# Single and paired changes in a nanobody against an HicB-like antitoxin

The target is the HicB-like antitoxin of toxin-antitoxin system domain-containing protein from *Treponema vincentii*; the sequence shown may be one domain of it.

Target: MRKMTYLAVFEPVGNGAYSIYFPNVLGCVSYGKNFQEAQAMAQEALELHIYGLEKDGDELPVENFSDIQVEAGDIVCAITIYPDVVKKQMDNRRVRTNCTIPYHLKRKAEAQGINFSQVLETALEELCS

Starting nanobody (VHH), numbered sequentially along the chain shown: QVQLQESGGGLVQAGGSLRLSCAASGSLTEVVRYGWYRQAPGKQRELVAAIYRHGITGYANSVKGRFTISRDNAANTVYLQMNSLKPEDTAVYYCNVLVLAEGEPFPEYWGQGTQVTVSS

Computed backbone of the complex, before any changes:
């Protein structure tokens, strides 16, 4: 199972909260109102960021565990993600799709208790295979 | 609240240099990150350089070694020095700032963009 590990820097921002950035994952930022929340938010932010990069065909950040610079009081954590697990979760989520069909078909389908979403999903699986 | 104004774009031949500036004004709270994004015709906007709270910088691989982000905190201004420019660097360049504010973890503000055109 493919895994990726990147360093996250947790910067204290007052009242026990943390602002988070990843030195080697450009643009990935997060926030947590306490350390435990910040860890969870960092994991999710990294997961979604890498998912977005792969979905768009963008170059992935190189894993680098050295030569980072931080300020006194910062906390550095290694965050490990499993991009293939994230991809499966995102690809299987239900999303809203709006469409229209002829009235006579809608009436017949409703009278028979047909699940429109399931029919659409099955048809798309057949057509996209 | 925060207004960003880019300047310094223009036409330059390949191998040349440009220096972009972005001045922030308004109710600027604690800055989490300044960023330079670019968008070429028909492409998605991409982050090419970022500078974080304590001066730590990051770059996209396509510009690393050629572009340098810097800032002047007293002037609330961020810069992008672009050297060894290539035709593929042609894009509209946008300045972006993320701040820490009450009620919203990362309010985000954008400039209007400045065109950079690199001729071969």
């Amino acid at each position: 199972m493919r895994k990726m590990t990147y360093l996250a820097v947790f910067e204290p921002v007052g009242n026990g909260a943390y602002s988070i950035y990843f030195p080697n994952v450009l643009g990935c930022v997060s926030y947590g109102k306490n350390f435990q929340e910040a860890q969870a938010m960092a994991q999710e932010a990294l997961e979604l960021h890498i998912y977005g990069l792969e979905k768009d065909g963008d170059e992935l950040p190189v894993e680098n565990f050295s030569d980072i610079q931080v300020e006194a009081g910062d906390i550095v954590c290694a965050i490990t993600i499993y991009p293939d697990v994230v991809k499966k979760q995102m690809d299987n989520r239900r999303v809203r799709t709006n469409c229209t069909i002829p009235y006579h078909l809608k009436r017949k389908a409703e009278a028979q208790g047909i699940n429109f979403s399931q029919v659409l999903e099955t048809a798309l699986e057949e057509l996209c295979s | 609240q925060v207004q960003l104004q880019e300047s310094g774009g223009g036409l330059v031949q390949a191998g040349g240099s440009l220096r972009l500036s972005c001045a922030a004004s308004g109710s600027l709270t604690e800055v989490v990150r300044y960023g330079w994004y670019r968008q070429a015709p028909g492409k998605q906007r991409e982050l090419v350089a970022a500078i974080y709270r304590h001066g730590i910088t990051g770059y996209a691989n396509s510009v690393k070694g050629r572009f340098t982000i810097s800032r002047d905190n007293a002037a609330n201004t961020v810069y992008l020095q672009m050297n060894s420019l290539k035709p593929e660097d042609t894009a509209v360049y946008y300045c972006n700032v993320l701040v820490l504010a009450e009620g919203e973890p990362f309010p985000e503000y954008w400039g209007q963009g400045t065109q950079v055109t690199v001729s071969s």

Structures and outcomes alike are computed: nothing here was measured, and every effect on binding is a model's prediction.

## 1. G58N

The first candidate replaces glycine 58, in the binder's CDR2, with asparagine. Affinity after G58N is predicted to stand above that of the starting design. G58 has no side chain to offer and only brushes the target's L26. N58 lies firmly against L26, and its side chain hydrogen-bonds to the backbone of the target's F22 and P23, in the same loop. A plausible reason is that a small polar side chain can satisfy exposed backbone groups that glycine leaves unpaired. The candidate becomes the reference.

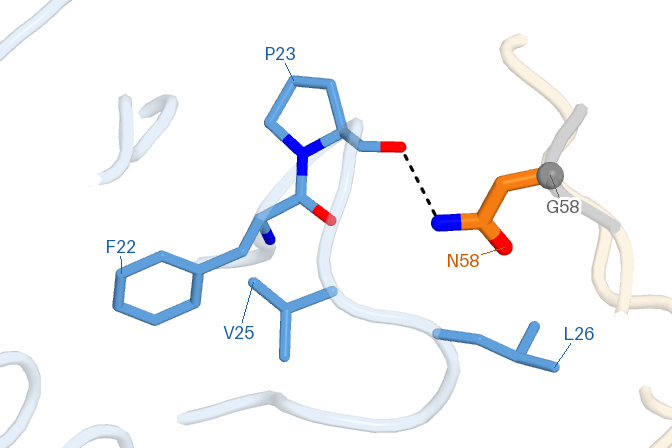
G58N in close-up, with the old side chain in gray, the new one in orange and the target's F22, P23, V25 and L26 in blue. The close-ups each come from a single predicted structure, whose polar contacts are dashed; the text follows the consensus of the predictions, so the two can differ.

## 2. L100I and P105G

Two changes fall in CDR3: L100 becomes isoleucine and P105 becomes glycine. The L100I, P105G variant binds the target worse, probably. In the reference, L100 rests on the target's strand residues V13 and Y31; I100 keeps V13 but loses Y31. P105 has no steady contact, and G105 only grazes Y31. Elsewhere, the binder's I56 loses the target's Q69, and N58 loses its hydrogen bond to the backbone of F22. Isoleucine's different branching may fit Y31 less well, but the pair does not show which change costs more. The reference stays.

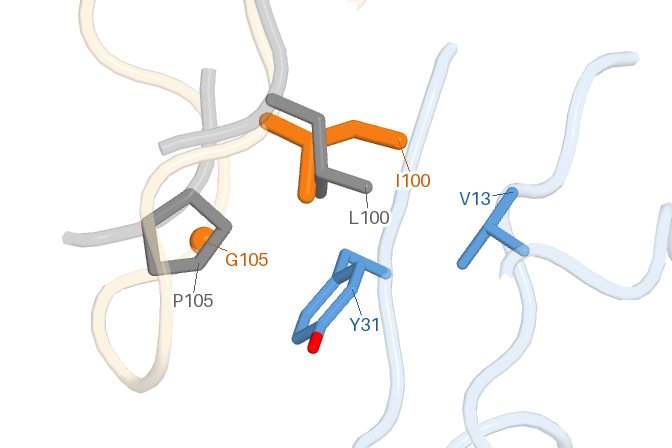
L100I and P105G in close-up, with the target's V13 and Y31.

## 3. V31L and E102L

This candidate lengthens V31 in CDR1 to leucine and swaps the acidic E102 in CDR3 for leucine. The predicted consequence of V31L and E102L is severely weakened binding. Neither original residue has a steady contact with the target, so the contacts do not explain so large a drop. For the variant, the model settles on no reliable placement, which leaves no new contacts to interpret. Nor can the loss be assigned to either change from this pair alone. The reference is kept.

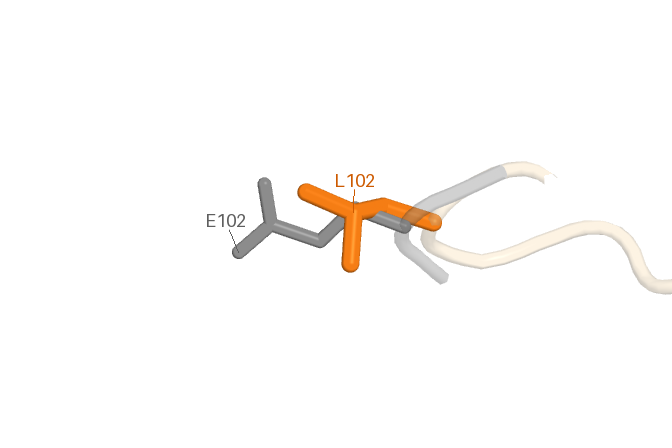
E102L in close-up, where no target residue is close enough to be drawn.

## 4. P105G

Here the CDR3 change from proline to glycine at position 105 is made alone. The interface with the target after P105G is plausibly less stable than the reference's. Neither P105 nor G105 holds a steady contact with the target, so the loss does not come from a visible contact of this side chain. Glycine is much more flexible than proline, and a looser CDR3 may be the cost. The reference does not change.

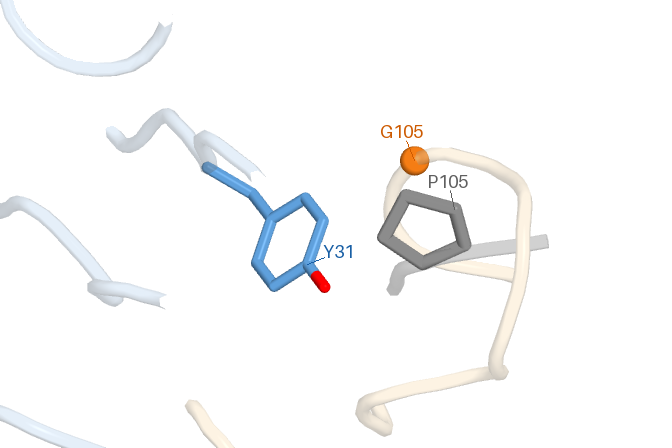
P105G in close-up, with the target's Y31.

## 5. E102L and P105G

Two CDR3 positions change together: E102 to leucine and P105 to glycine. Due to E102L and P105G, the interaction is undermined, according to the prediction. The new leucine does gain something: L102 lies against the target's Y31, where E102 had no steady contact. G105 merely skims Y31, and N58 loses its hydrogen bond to the backbone of the target's F22. The added hydrophobic contact evidently does not make up for the rest, and since P105G is also predicted to be harmful alone, it may account for some of the loss. The reference stands.

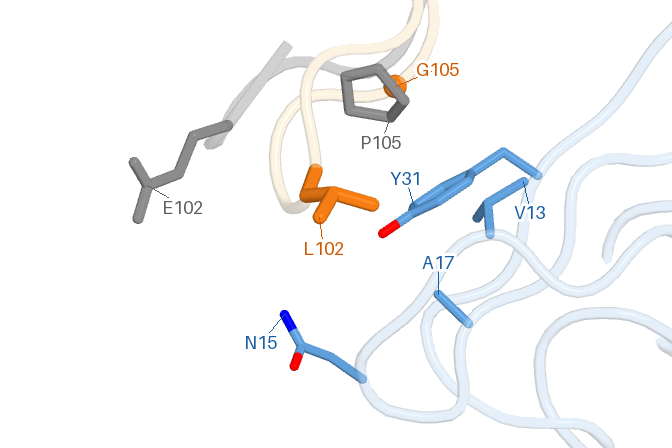
E102L and P105G in close-up, with the target's V13, N15, A17 and Y31.

## 6. L100I and E102L

Leucine 100 becomes isoleucine and glutamate 102 becomes leucine, both in CDR3. Affinity after L100I and E102L is predicted to stand below that of the reference. I100 still rests on the target's V13 and Y31, just as L100 does, and L102 finds no steady partner. The binder's H54 gains a side-chain hydrogen bond to the target's E11, while N58 gives up the one to the backbone of F22. With one hydrogen bond gained and one lost, the contacts do not clearly explain the result, and the two changes cannot be separated. The reference is retained.

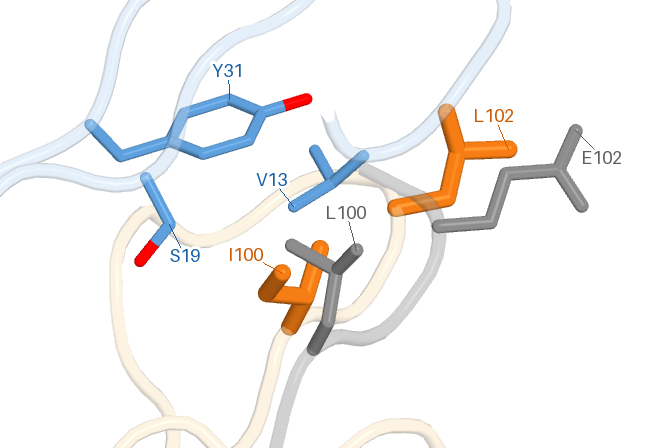
L100I and E102L in close-up, with the target's V13, S19 and Y31.

## 7. L100Y

Position 100 in CDR3 is changed alone, from leucine to tyrosine. The L100Y variant binds the target worse, probably. Y100 touches the same target residues as L100, V13 and Y31, so the contact list barely distinguishes them. The one listed loss is elsewhere: N58 no longer hydrogen-bonds to the backbone of F22. Tyrosine is larger than leucine and carries a polar hydroxyl, which may suit this largely hydrophobic spot less well. The reference remains in place.

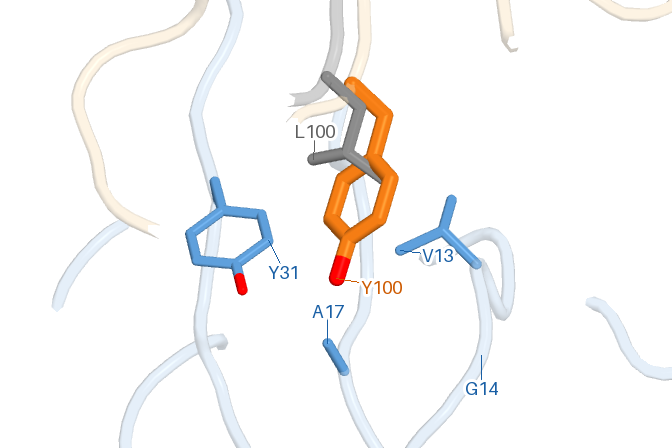
L100Y in close-up, with the target's V13, G14, A17 and Y31.

## 8. Y52W

In CDR2, tyrosine 52 is exchanged for tryptophan. The predicted consequence of Y52W is severely weakened binding. In the reference, Y52 lies against the target's Y21 and V29, and its side chain hydrogen-bonds to the backbone of G27. The model finds no dependable position for the tryptophan variant, so none of these contacts can be traced further. Tryptophan keeps an aromatic character but is bulkier, and the space at Y52 may not accommodate it. The reference carries on.

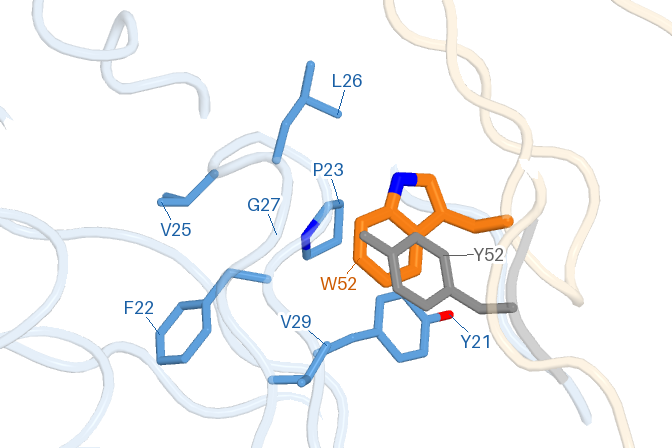
Y52W in close-up, with the target's Y21, F22, P23, V25, L26, G27 and V29.

## 9. R33Q and Y52T

This candidate changes R33 in CDR1 to glutamine and Y52 in CDR2 to threonine. The interface with the target after R33Q and Y52T is plausibly far less stable. R33 only skirts the target's G27, whereas Y52 contacts Y21 and V29 and bonds to the backbone of G27. The variant has no trustworthy predicted placement. Threonine retains a hydroxyl but lacks the aromatic ring, a likely handicap beside Y21, though R33Q may also contribute. The reference is unchanged.

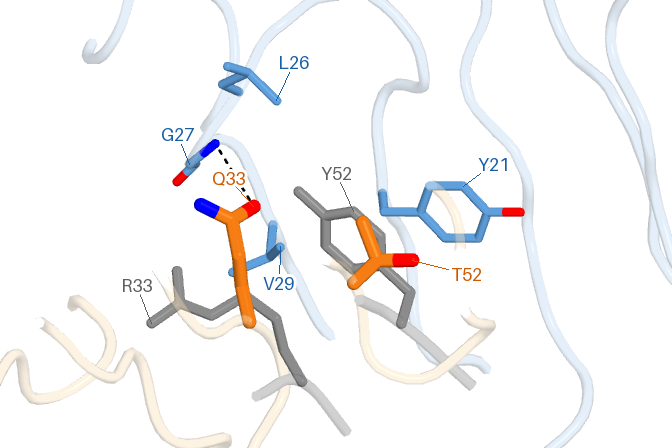
R33Q and Y52T in close-up, with the target's Y21, L26, G27 and V29.

## 10. R53Y and Y59W

Two CDR2 residues change: R53 to tyrosine and Y59 to tryptophan. Due to R53Y and Y59W, the interaction is reinforced, by prediction. R53 forms a salt bridge with the target's E11 and also touches V13. Y53 gives up the salt bridge, keeps V13, and hydrogen-bonds to E11 through its own backbone. Position 59 only grazes L26 before and after.

Nearby, H54 gains a backbone hydrogen bond to E11 and a side-chain one to D74, and I56 reaches V70. In exchange, Y52 loses V29 and its bond to the backbone of G27, and N58 loses its bond to the backbone of F22. The new hydrogen bonds may outweigh the lost charge pairing, but the pair does not isolate either change. This candidate becomes the reference.

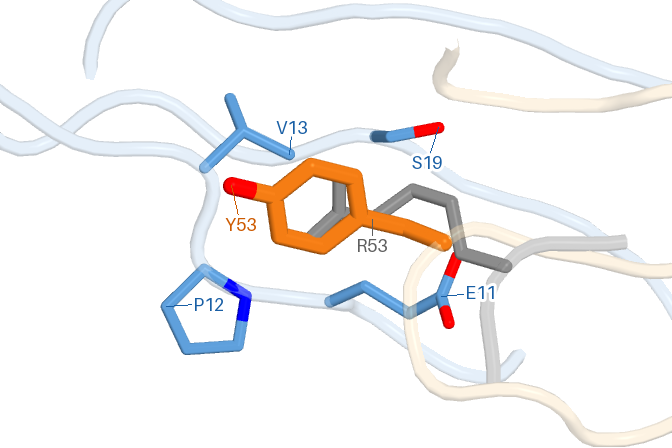
R53Y in close-up, with the target's E11, P12, V13 and S19.

## 11. Y52R

Tyrosine 52 in CDR2 is replaced by arginine in the new reference. Affinity after Y52R is predicted to stand far below that of the reference. Here Y52 rests on the target's Y21 alone, yet replacing it is still very costly. The model gives the arginine variant no reliable placement. Arginine is long and charged and has no aromatic ring, so it probably cannot replace tyrosine beside Y21. The reference holds.

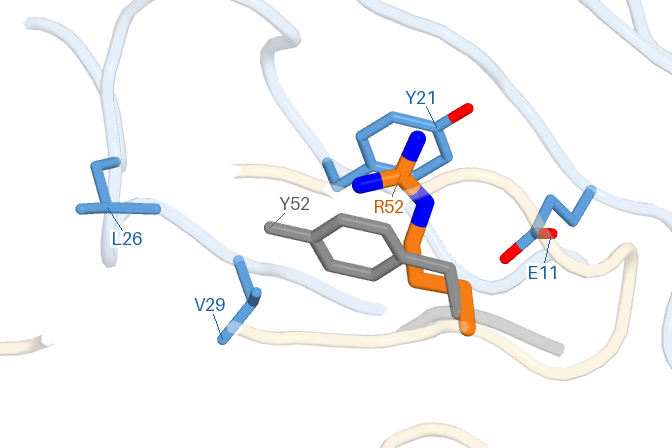
Y52R laid onto the earlier design's pose, with the target's E11, Y21, L26 and V29.

## 12. N58F

Asparagine 58, in CDR2, becomes phenylalanine. The N58F variant binds the target far worse, probably. In the reference, the side chain of N58 hydrogen-bonds to the backbone of the target's P23 and lies on L26. Phenylalanine is larger and has no polar group in its side chain, so that hydrogen bond is no longer possible. This is a likely part of the problem, although the variant's position is too uncertain for its contacts to be read. The reference stays as it was.

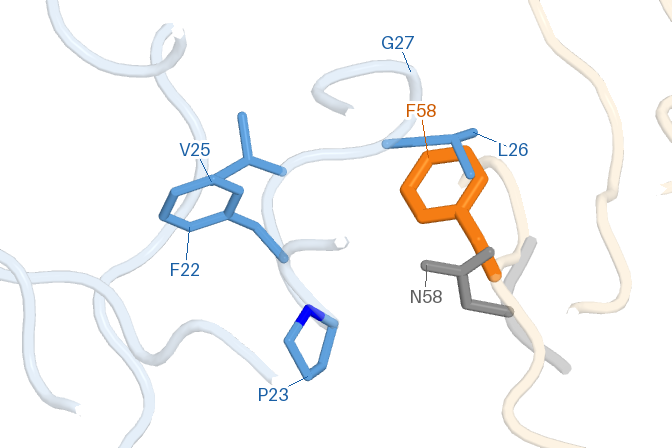
N58F laid onto the earlier design's pose, with the target's F22, P23, V25, L26 and G27.

## 13. Y52N and F106L

One change is in CDR2, Y52 to asparagine, and the other in CDR3, F106 to leucine. The predicted consequence of Y52N and F106L is severely weakened binding. Y52 sits against the target's Y21, and F106 against S19 and Y31. Both changes remove an aromatic ring that faces a target tyrosine, a plausible source of the loss. The model cannot place the variant with any assurance, and the pair does not say how the damage is shared. The reference is kept.

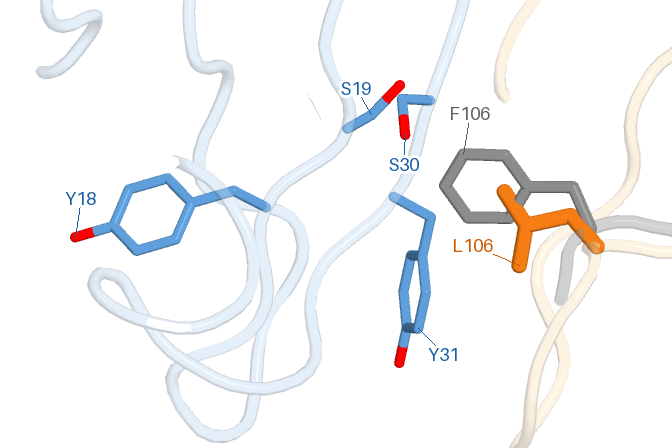
F106L laid onto the earlier design's pose, with the target's Y18, S19, S30 and Y31.

## 14. N58W and F106L

Asparagine 58 in CDR2 becomes tryptophan, and F106 in CDR3 again becomes leucine. The interface with the target after N58W and F106L is plausibly far less stable. N58 supplies the hydrogen bond to the backbone of P23 and a contact with L26; F106 covers S19 and Y31. Tryptophan is far bulkier than asparagine and may crowd the loop around P23. Once more the variant lacks a settled placement, and the two changes cannot be told apart. The reference persists.

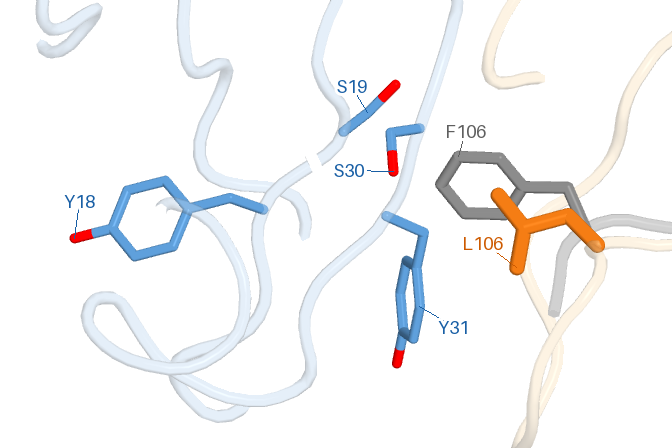
F106L, from the variant that also carries N58W, laid onto the earlier design's pose, with the target's Y18, S19, S30 and Y31.

## 15. E104P and F106R

In CDR3, E104 becomes proline and F106 becomes arginine. Due to E104P and F106R, the interaction is expected to be undermined. E104 just reaches the target's Y31, and P104 has no steady contact. The larger visible loss is at 106, where F106 lies on S19 and Y31 but R106 holds nothing steadily. The binder's R33 gains contact with V29, apparently too little to compensate. A charged, non-aromatic side chain is probably a poor substitute beside Y31, though E104P may share the blame. The reference is not replaced.

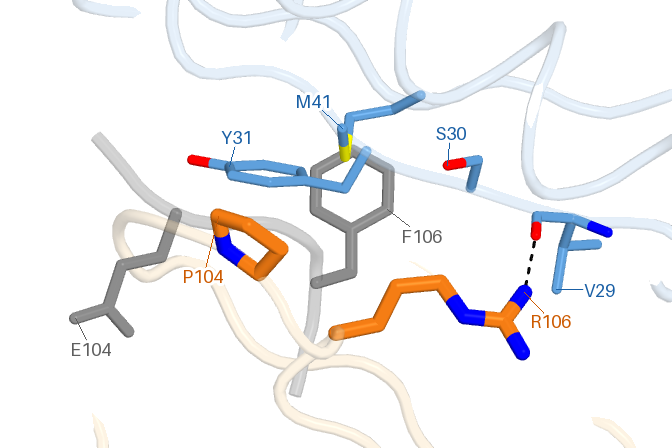
E104P and F106R in close-up, with the old binder laid onto the new pose and the target's V29, S30, Y31 and M41.

## 16. P107D

Proline 107, near the end of CDR3, becomes aspartate. Affinity after P107D is predicted to stand above that of the reference. Neither P107 nor D107 has a steady contact with the target. The one listed gain is at a distance: V32, in the binder's CDR1, now touches the target's S19. The contacts therefore explain little. An effect on the loop itself is possible, since aspartate lacks proline's rigid ring. This candidate becomes the reference.

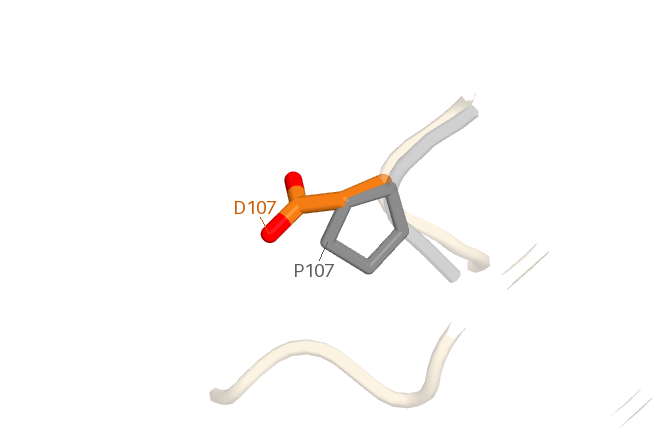
P107D in close-up, where no target residue is close enough to be drawn.

## 17. I56V and E102L

Isoleucine 56 in CDR2 is trimmed to valine, and E102 in CDR3 becomes leucine. The I56V, E102L variant binds the target about equally, probably. I56 touches the target's Y21, Q69, V70 and E71; V56 keeps all but E71. Valine is slightly smaller yet still hydrophobic, which may be why so much of the contact survives. Position 102 has no steady contact in either form. With no predicted gain, the reference stays.

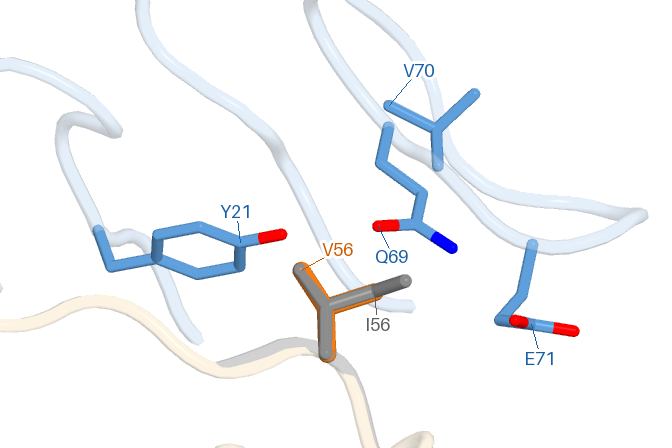
I56V in close-up, with the target's Y21, Q69, V70 and E71.

## 18. V32A and W59Y

Valine 32 in CDR1 becomes alanine, and W59 in CDR2 returns to tyrosine. The predicted consequence of V32A and W59Y is preserved binding. The smaller A32 only grazes the target's S19, which V32 touches firmly, and position 59 skims L26 either way. H54 gains a side-chain hydrogen bond to the backbone of P12, and N58 settles on L26, while Y53 loses its contact with E11 and I56 its contact with Y21. These gains and losses may roughly cancel. The reference is not displaced.

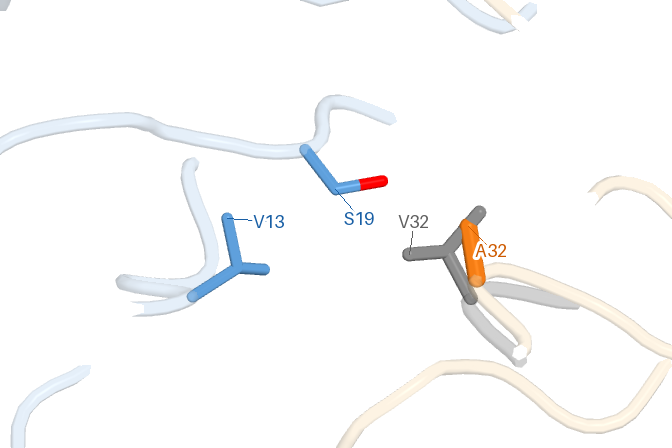
V32A in close-up, with the target's V13 and S19.

## The best design

The best design is the P107D candidate, which carries G58N, R53Y, Y59W and P107D together. Its predicted binding is far better than that of the starting nanobody.

Final design: QVQLQESGGGLVQAGGSLRLSCAASGSLTEVVRYGWYRQAPGKQRELVAAIYYHGITNWANSVKGRFTISRDNAANTVYLQMNSLKPEDTAVYYCNVLVLAEGEPFDEYWGQGTQVTVSS

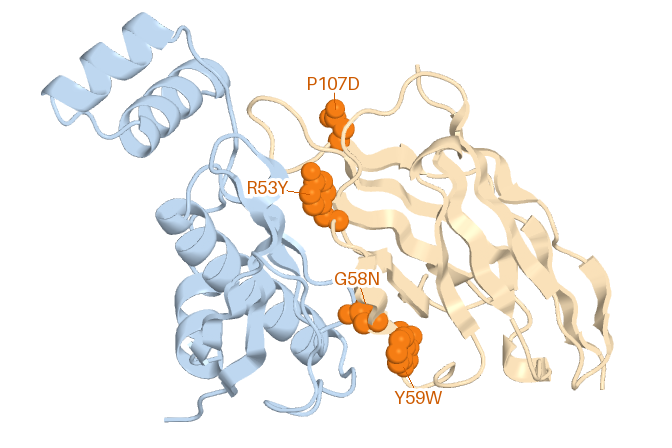
The whole final complex, with the target in pale blue, the binder in pale orange and the side chains that differ from the start as orange spheres.

## What this target wants from a binder

The predictions favor a binder whose CDR2 carries much of the interface. Position 52 calls for tyrosine beside the target's Y21: tryptophan and arginine each fail badly alone, as do threonine and asparagine in pairs. Position 58 wants a small polar side chain that can bond to the backbone of P23. Asparagine improves on glycine, phenylalanine is very costly, and tryptophan fares no better in a pair.

Tyrosine at 53 looks preferable to arginine near E11 and V13, although it was tested only with Y59W. Position 59 seems tolerant of either aromatic residue. Position 56 suits an aliphatic side chain against Y21, Q69 and V70, with valine apparently adequate. H54, never varied, contributes hydrogen bonds to E11 and D74.

In CDR3, leucine at 100 is favored against V13 and Y31; tyrosine is worse, and isoleucine appears only in pairs that lose. Phenylalanine at 106 is best kept, though its replacements were never tested alone. Proline is preferred to glycine at 105, and aspartate to proline at 107, both without direct contacts to explain why. Leucine at 102 brings no predicted gain in any pairing.

The main things to avoid are bulky aromatics at 58, any tested substitute for Y52, and a glycine at 105.